The starting design is a 118-residue nanobody set against ribulose-bisphosphate carboxylase from Ochrophyta, or possibly one domain of it. All structures and binding effects described here are computed, not measured.

Target sequence: MPLVKLFAQKTLSKPINLSSLQSKLCAIWNTKPNTTKLILTRVDDWTDESFQEDVYVDIRAYGKPERTREMVLDGMNKVQDAFKTEGLIANVRLETYEGERYFHVPPKET

Starting design: QVKLEESGGGLVQAGGSLRLSCAASGSLDGIYAMGWFRQAPGKEREFVADITIKDDKTYYADSVKGRFTIYRDNYKNTVYLQMNSLKPEDTAVYYCNAAGLFTRDDYWGQGTQVTVSS

Predicted complex (target, then binder):
């Protein structure tokens, strides 16, 4: 399941609808709704970059060496476009992991 | 679960053409793209072509651009690879693949042999 971390400055006045964005991202990779986790962190400030953005989007997801760089970049552009339809300029970055290097201990129930 | 069945391989002379077919059955949930990979004896499996299932965007390895064309039927359950101007270097087992973009979904066909004689 992809993890999408969103960083926005506390001064950003534009609304961020996590549920709507989640649905759009799941549609991009053709998965059922709620199969992508979004976490929004509001920050006091960040350093300037060469781009103007409303939201810094950091994605951690399963990857395979067989997927082309071109296909992955086009998918990231679709993510950027989904934010654009919500009125947000997104700076999108992706880091992938291979299955054998990913570990998860789910919450225990009592 | 997706089940993939390839067909269309065979023996052809250099400069000839073949069309590979891959029929998908079952659910495409979690699948972002379908495509073709190939493996020649003693070599690693290599990417040939992909097509995205929602918007039919195509991607090609440099070695096949201009010669191979990937496309889908009107019902989008079958992916074709039209191979023109075949070279002996195209000799390989061709595998159909259906995969997610960021998920573990990754399904492979059994492979079909393509042999290009000089």
């Amino acid at each position: 399941m992809p993890l999408v971390k969103l960083f926005a400055q506390k001064t950003l006045s534009k609304p961020i609808n996590l549920s709507s964005l989640q649905s759009k991202l799941c549609a991009i990779w053709n998965t059922k709704p709620n199969t992508t986790k979004l976490i929004l962190t509001r920050v006091d400030d960040w350093t300037d970059e060469s781009f103007q953005e409303d939201v810094y989007v950091d994605i951690r997801a399963y990857g395979k060496p067989e997927r082309t760089r071109e296909m992955v970049l086009d998918g990231m552009n679709k993510v950027q476009d989904a934010f654009k339809t919500e009125g947000l300029i997104a700076n999108v970055r992706l880091e992938t992991y291979e299955g054998e290097r990913y570990f998860h201990v789910p919450p225990k129930e009592t | 679960q997706v089940k993939l069945e390839e067909s269309g391989g065979g023996l052809v002379q250099a400069g000839g053409s073949l069309r590979l077919s891959c029929a998908a059955s079952g659910s495409l949930d979690g699948i972002y793209a379908m495509g073709w990979f190939r493996q020649a004896p003693g070599k690693e499996r290599e990417f040939v072509a992909d097509i995205t299932i929602k918007d039919d965007k195509t991607y090609y390895a440099d070695s096949v651009k201009g010669r191979f064309t990937i496309y889908r039927d009107n019902y989008k359950n079958t992916v074709y690879l039209q191979m023109n101007s075949l070279k002996p270097e195209d000799t390989a087992v061709y595998y159909c693949n259906a995969a997610g973009l960021f998920t573990r979904d990754d399904y492979w066909g059994q492979g079909t042999q393509v042999t290009v004689s000089s």

Residues are numbered sequentially along each chain, not by an antibody scheme. All three binding loops meet the target. In CDR1, the backbone hydrogen-bonds to target Asn30, while Tyr32 rests against target Ile28 and Met71. In CDR2, Asp55 and Lys57 form salt bridges with target Lys78 and Asp74, respectively. CDR3 lays Leu101 and Phe102 on a hydrophobic surface around target Trp29, and the framework reaches target Glu66 and Thr68.

## Design 1

Tyr59→Arg + Asp105→Lys sends predicted affinity sharply down. Binder Tyr59 lies against target Glu70, Met71 and Asp74, hydrogen-bonding to the last, while Asp105 grazes target Lys64. The variant cannot be placed reliably. A lysine near target Lys64 may be repelled, but the two changes cannot be judged separately.

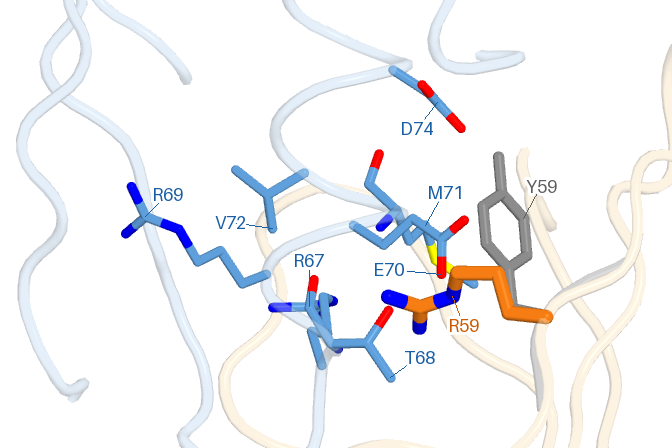
Tyr59→Arg, with the variant laid onto the earlier pose, shows the old side chain in gray, the new in orange and target residues including Glu70, Met71 and Asp74 in blue. Here and below, any dashes link polar atoms that lie close in one sampled model; some don't hold up in repeat predictions, and the text doesn't count them.

## Design 2

The Asp55→Glu + Thr103→Ser variant outperforms the starting design in predicted binding and becomes the working design. Binder Glu55 keeps the salt bridge to target Lys78 with a longer side chain. Thr103 only skims target Thr31, Tyr62 and Lys64, whereas Ser103 makes a backbone hydrogen bond to Lys64. Losing a methyl group may let the loop settle, though either change could supply the gain. Binder Lys57 stops packing against target Asp74.

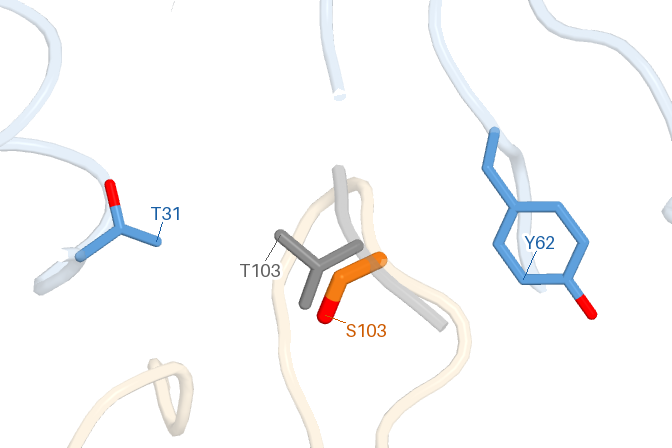
Thr103→Ser is shown with target Thr31 and Tyr62.

## Design 3

Engineered into the working design, Leu28→Pro is predicted to loosen binding. The backbone hydrogen bond to target Asn30 survives, but binder Asn97 loses its bond to target Arg67. Proline restricts the backbone, so its effect may spread beyond CDR1.

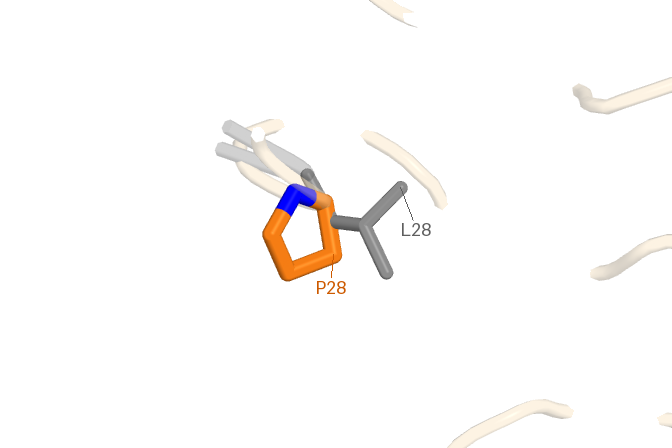
Leu28→Pro is shown with no target residue close enough to draw.

## Design 4

With Arg104→Tyr, predicted affinity goes down. Both side chains lie against target Tyr62, but only arginine hydrogen-bonds to the backbone of target Gly99. That bond need not be the cause: a broad, rigid ring may simply fit less easily than a flexible chain.

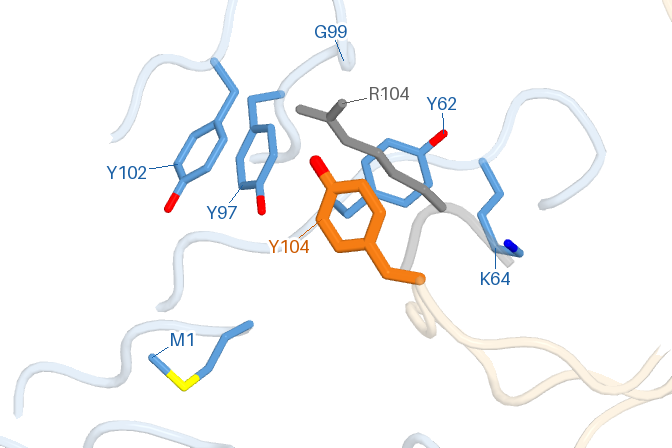
Arg104→Tyr is shown among target residues including Tyr62, Lys64 and Gly99.

## Design 5

The Gly100→Glu variant falls far short of the working design in predicted binding. Binder Gly100 makes a backbone hydrogen bond to target Arg67, and with glutamate no dependable pose emerges. Although an acid might seem a good partner for arginine, the loop probably needs glycine's small size or backbone freedom.

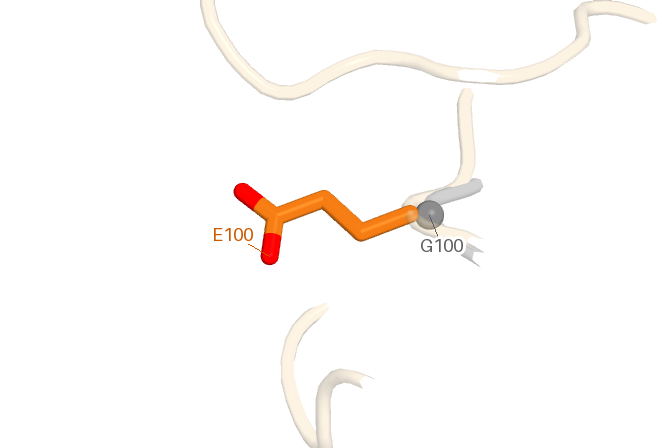
Gly100→Glu appears with no target residue in drawing range.

## Design 6

Introduced into the working design, Leu101→Thr greatly weakens modelled binding. Leucine nestles against target Trp29, Arg67 and Met71, while the variant has no trustworthy placement. Short, polar threonine probably cannot cover this largely hydrophobic patch.

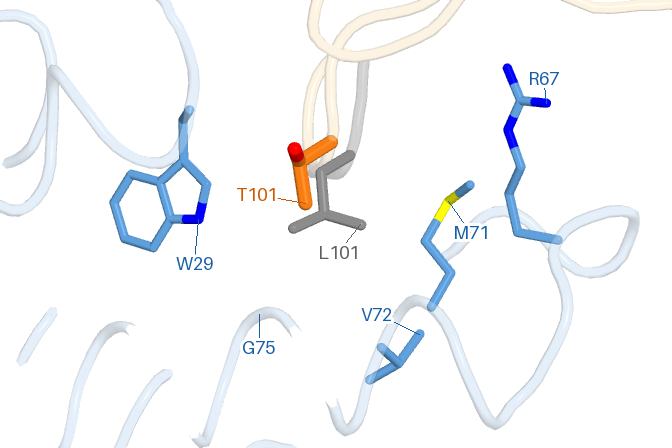
Leu101→Thr is shown with target residues including Trp29, Arg67 and Met71.

## Design 7

Gly100→Tyr + Asp105→Ala brings a steep drop in predicted affinity. The original residues make backbone hydrogen bonds to target Arg67 and Lys64, respectively, and the variant's pose is uncertain. Replacing glycine could be enough, as in design 5, but a cost from Ala105 cannot be excluded.

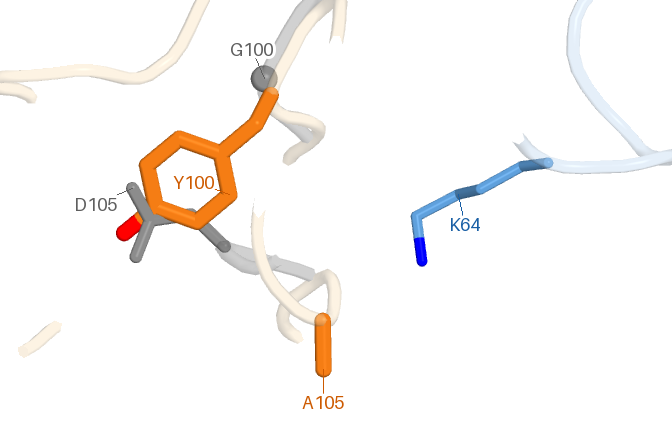
Gly100→Tyr + Asp105→Ala is shown with target Lys64.

## Design 8

The Gly30→Arg + Tyr32→Asn variant badly underperforms the working design in predicted binding. Binder Gly30 bonds backbone to backbone with target Asn30. Binder Tyr32 covers target Ile28, Trp29 and Met71 and hydrogen-bonds to Lys78. The variant finds no convincing pose, perhaps because arginine disturbs the loop, asparagine cannot replace the ring, or both.

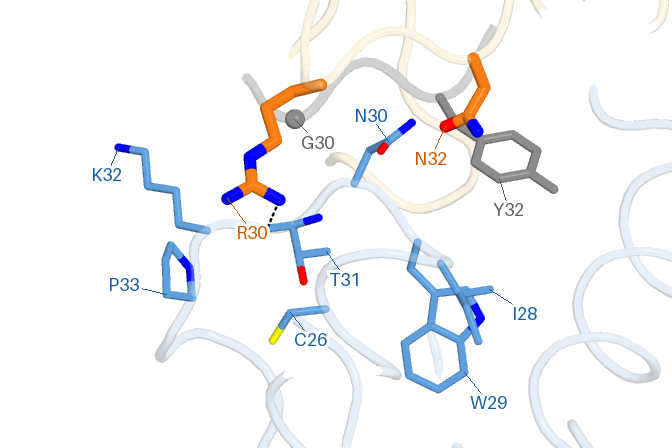
Gly30→Arg + Tyr32→Asn is shown with target residues including Ile28, Trp29 and Asn30.

## Design 9

Built into the working design, Arg104→Ala is predicted to leave binding about the same, and it is not carried forward. Alanine still touches target Tyr62 but lacks the bond to target Gly99. That bond therefore looks dispensable, which points to the ring as the trouble in design 4.

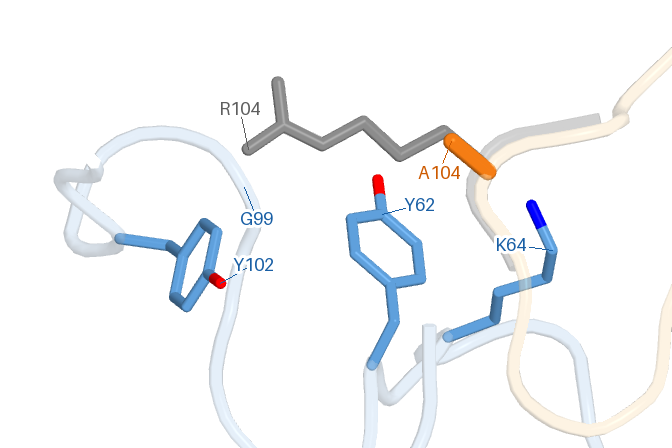
Arg104→Ala is shown with target Tyr62, Lys64, Gly99 and Tyr102.

## Design 10

Asp29→Glu + Ser103→Asp lowers predicted affinity. Binder Asp29 only brushes target Asn30 and Lys32, whereas Glu29 lies against Lys32. Asp103 retains serine's backbone bond to target Lys64. These contacts do not explain the loss, and neither change is isolated.

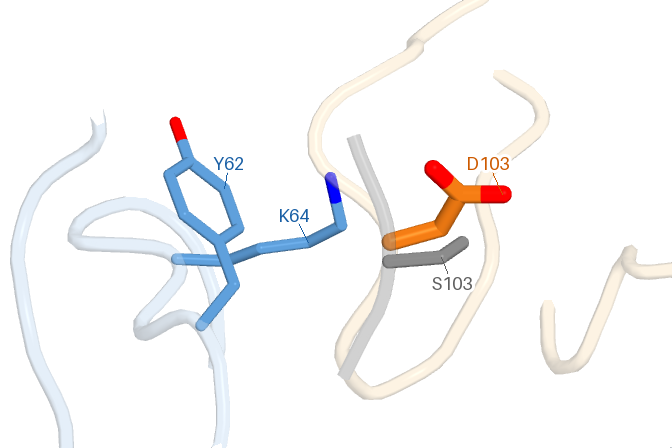
Ser103→Asp is shown with target Tyr62 and Lys64.

## Design 11

The Ile53→Asp variant trails the working design in predicted binding. Both side chains make only glancing contact with target Asn30. However, binder Leu28 loses its backbone bond to that residue and Tyr32 leaves target Ile28 and Trp29, although Leu101 gains a backbone bond to target Arg67. The new charge may unsettle neighboring CDR1.

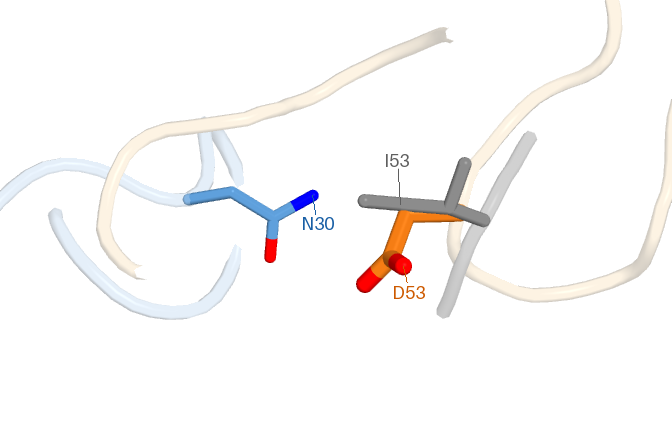
Ile53→Asp is shown beside target Asn30.

## Design 12

Placed in the working design, Ala33→Val loosens modelled binding. Both residues touch target Met71. Binder Lys57 regains its packing against target Asp74, but Asn97 loses its bond to target Arg67 and Trp108 parts from target Glu66. The branched side chain may push the surfaces out of alignment.

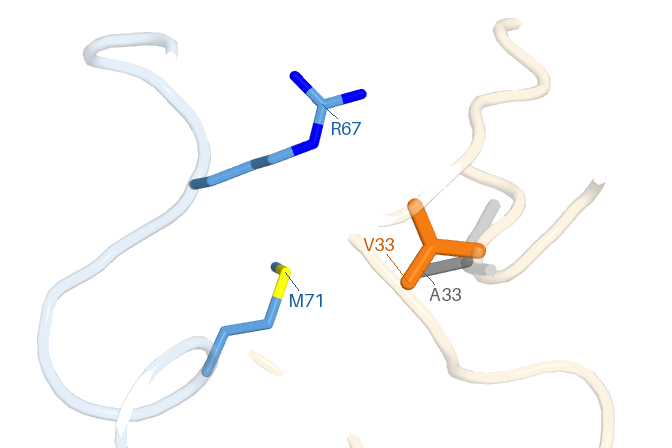
Ala33→Val is shown with target Arg67 and Met71.

## Design 13

With Tyr59→Ile + Ser103→Ile, predicted affinity falls. Binder Ile59 keeps contact with target Glu70 and Met71 but not Asp74. Ile103 exchanges the backbone bond to target Lys64 for one to Arg67 and touches target Pro2. Among other rearrangements, binder Tyr32 gains a bond to target Asp74 but leaves Trp29, and binder Asp50 loses its salt bridge to target Arg67. Either change could be responsible.

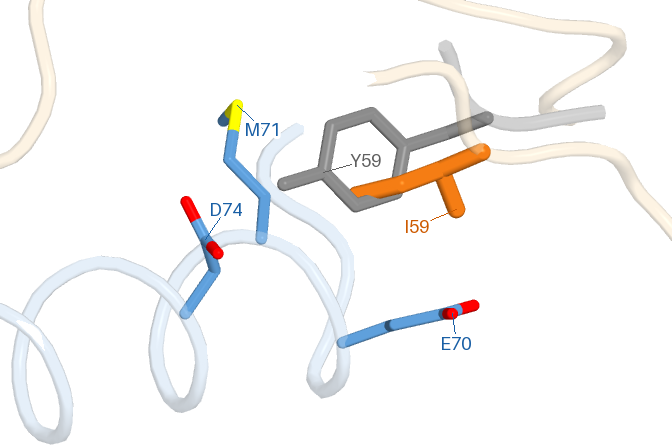
Tyr59→Ile is shown with target Glu70, Met71 and Asp74.

## Design 14

The Tyr32→Gly variant is predicted to bind far more weakly than the working design. Glycine removes both the ring that covers target Ile28, Trp29 and Met71 and the hydroxyl available to target Lys78, and no reliable pose remains. This single change suggests that Tyr32 is an anchor whose loss could account for design 8.

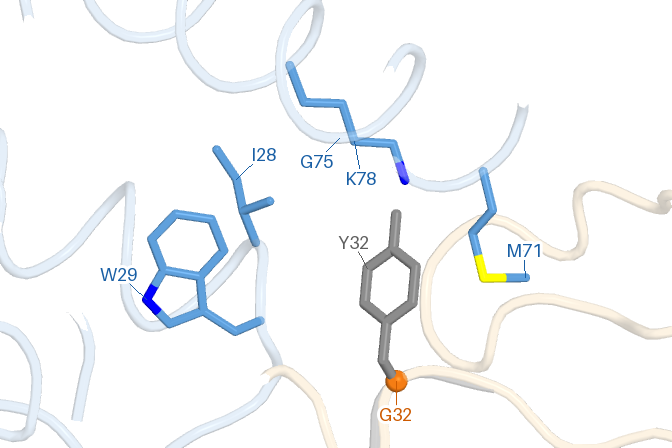
Tyr32→Gly, with the variant laid onto the earlier pose, is shown with target Ile28, Trp29, Met71, Gly75 and Lys78.

## Design 15

Engineered into the working design, Ser103→Glu weakens predicted binding. Glutamate rests on target Thr31 but gives up the backbone bond to target Lys64. Accommodating the longer side chain may displace the loop.

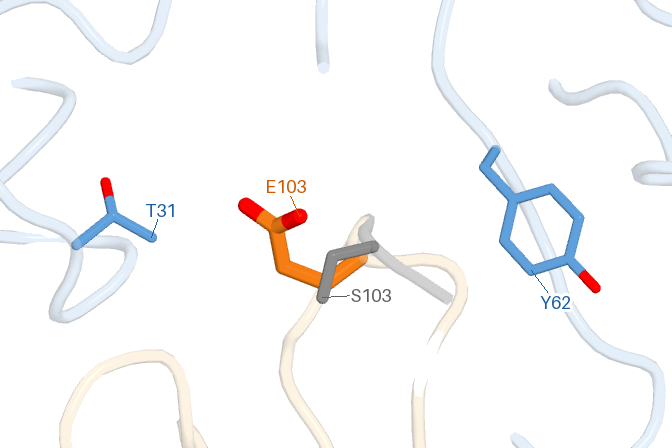
Ser103→Glu is shown with target Thr31 and Tyr62.

## Design 16

Ser103→Ala sends predicted affinity far down. Alanine loses the backbone bond to target Lys64 and scarcely reaches that residue or Tyr62. Target Arg67 switches its salt bridge from binder Asp50 to Asp106, while binder Tyr32 and Lys57 gain contacts with target Asp74. Serine's hydroxyl may help shape the loop, though the contacts do not fully explain so large a loss.

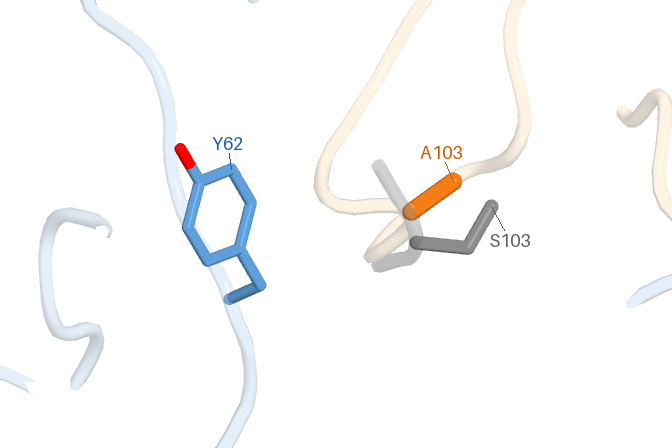
Ser103→Ala is shown beside target Tyr62.

## Design 17

The Gly100→Ala variant lags far behind the working design in predicted binding. Glycine's backbone bonds to target Arg67, but with alanine the complex cannot be modelled with confidence. Since even a methyl group is costly, the likely requirement is glycine itself, for its close approach or unusual backbone angles.

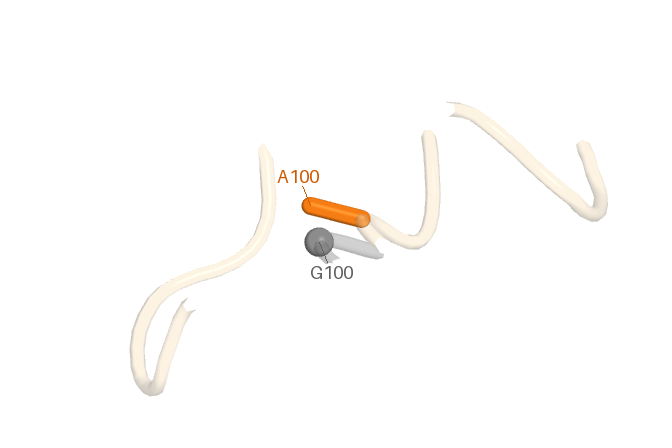
Gly100→Ala appears with no target residue near enough to draw.

## Design 18

Introduced into the working design, Tyr59→Gly is predicted to tighten binding, and it is carried forward. Tyrosine's contacts with target Glu70, Met71 and Asp74 vanish, glycine makes no lasting replacement, and the pose shifts. Binder Tyr32 now meets target Arg67 and Phe47 meets target Glu66. However, CDR1 loses its backbone bonds to target Asn30, and binder Glu55 approaches the like charge of target Asp74.

The contacts alone do not explain the gain. Removing the bulky ring may let the nanobody seat itself more favorably.

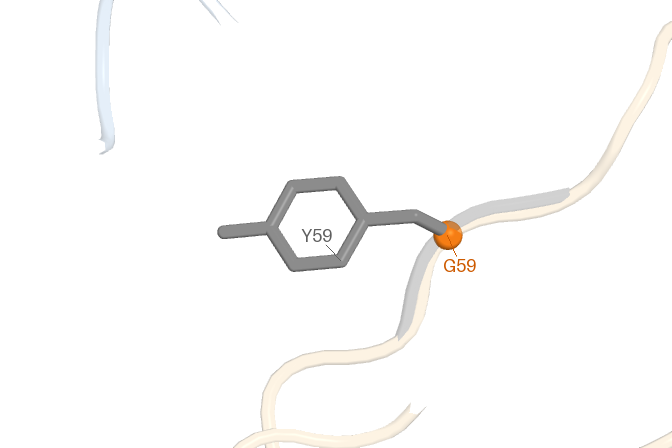
Tyr59→Gly is shown with the old binder laid onto the new pose and no target residue in drawing range.

## Design 19

Asp106→Ser raises predicted affinity, and the change is kept. A salt bridge to target Lys64 gives way to a hydrogen bond to target Glu66, and the pose shifts again. Binder Leu28, Gly30 and Ile31 recover their backbone bonds to target Asn30. The newly acquired contacts of binder Tyr32 and Phe47 disappear, as does the salt bridge from Asp50 to target Arg67. A neutral hydroxyl plausibly suits the neighborhood of target Glu66 better than another acid does.

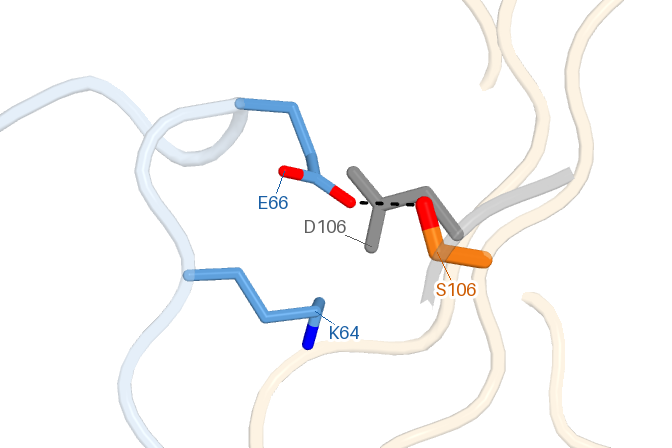
Asp106→Ser, with the old binder laid onto the new pose, is shown with target Lys64 and Glu66.

## The resulting design

Design 19 is the best overall. It carries Asp55→Glu + Tyr59→Gly + Thr103→Ser + Asp106→Ser, has a confidently modelled interface and is predicted to bind far better than the starting design.

Final sequence: QVKLEESGGGLVQAGGSLRLSCAASGSLDGIYAMGWFRQAPGKEREFVADITIKEDKTGYADSVKGRFTIYRDNYKNTVYLQMNSLKPEDTAVYYCNAAGLFSRDSYWGQGTQVTVSS

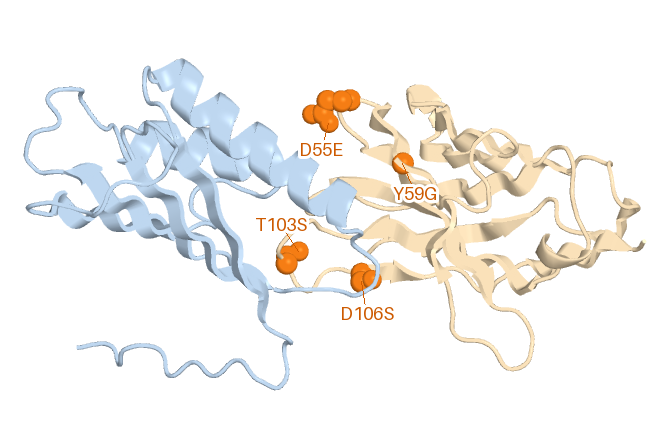
The final complex shows the target in pale blue, the binder in pale orange and the side chains that differ from the start as orange spheres.

## What this target wants

The predictions favor hydrophobic cover for target Trp29 and Met71, supplied by aromatic Tyr32 and aliphatic Leu101 of the binder. Phe102 extends that cover to target Pro2, Ala61 and Leu94, though it is never varied. Around this core, backbone hydrogen bonds join CDR1 to target Asn30 and CDR3 to target Lys64 and Arg67. CDR3 fares best with glycine at 100 and serine at 103.

Elsewhere on the binder, the predictions favor glycine at 59 and a small, neutral hydrogen-bonding residue at 106. An acid at 55 pairs with target Lys78, although glutamate's advantage is never separated from that of Ser103. Position 104 accepts arginine or alanine.

The changes to avoid in the binder are adding a side chain at 100, stripping the ring from 32, putting a short polar residue at 101 and replacing serine at 103, especially with alanine. Proline at 28, valine at 33, aspartate at 53 and tyrosine at 104 are also predicted to weaken binding.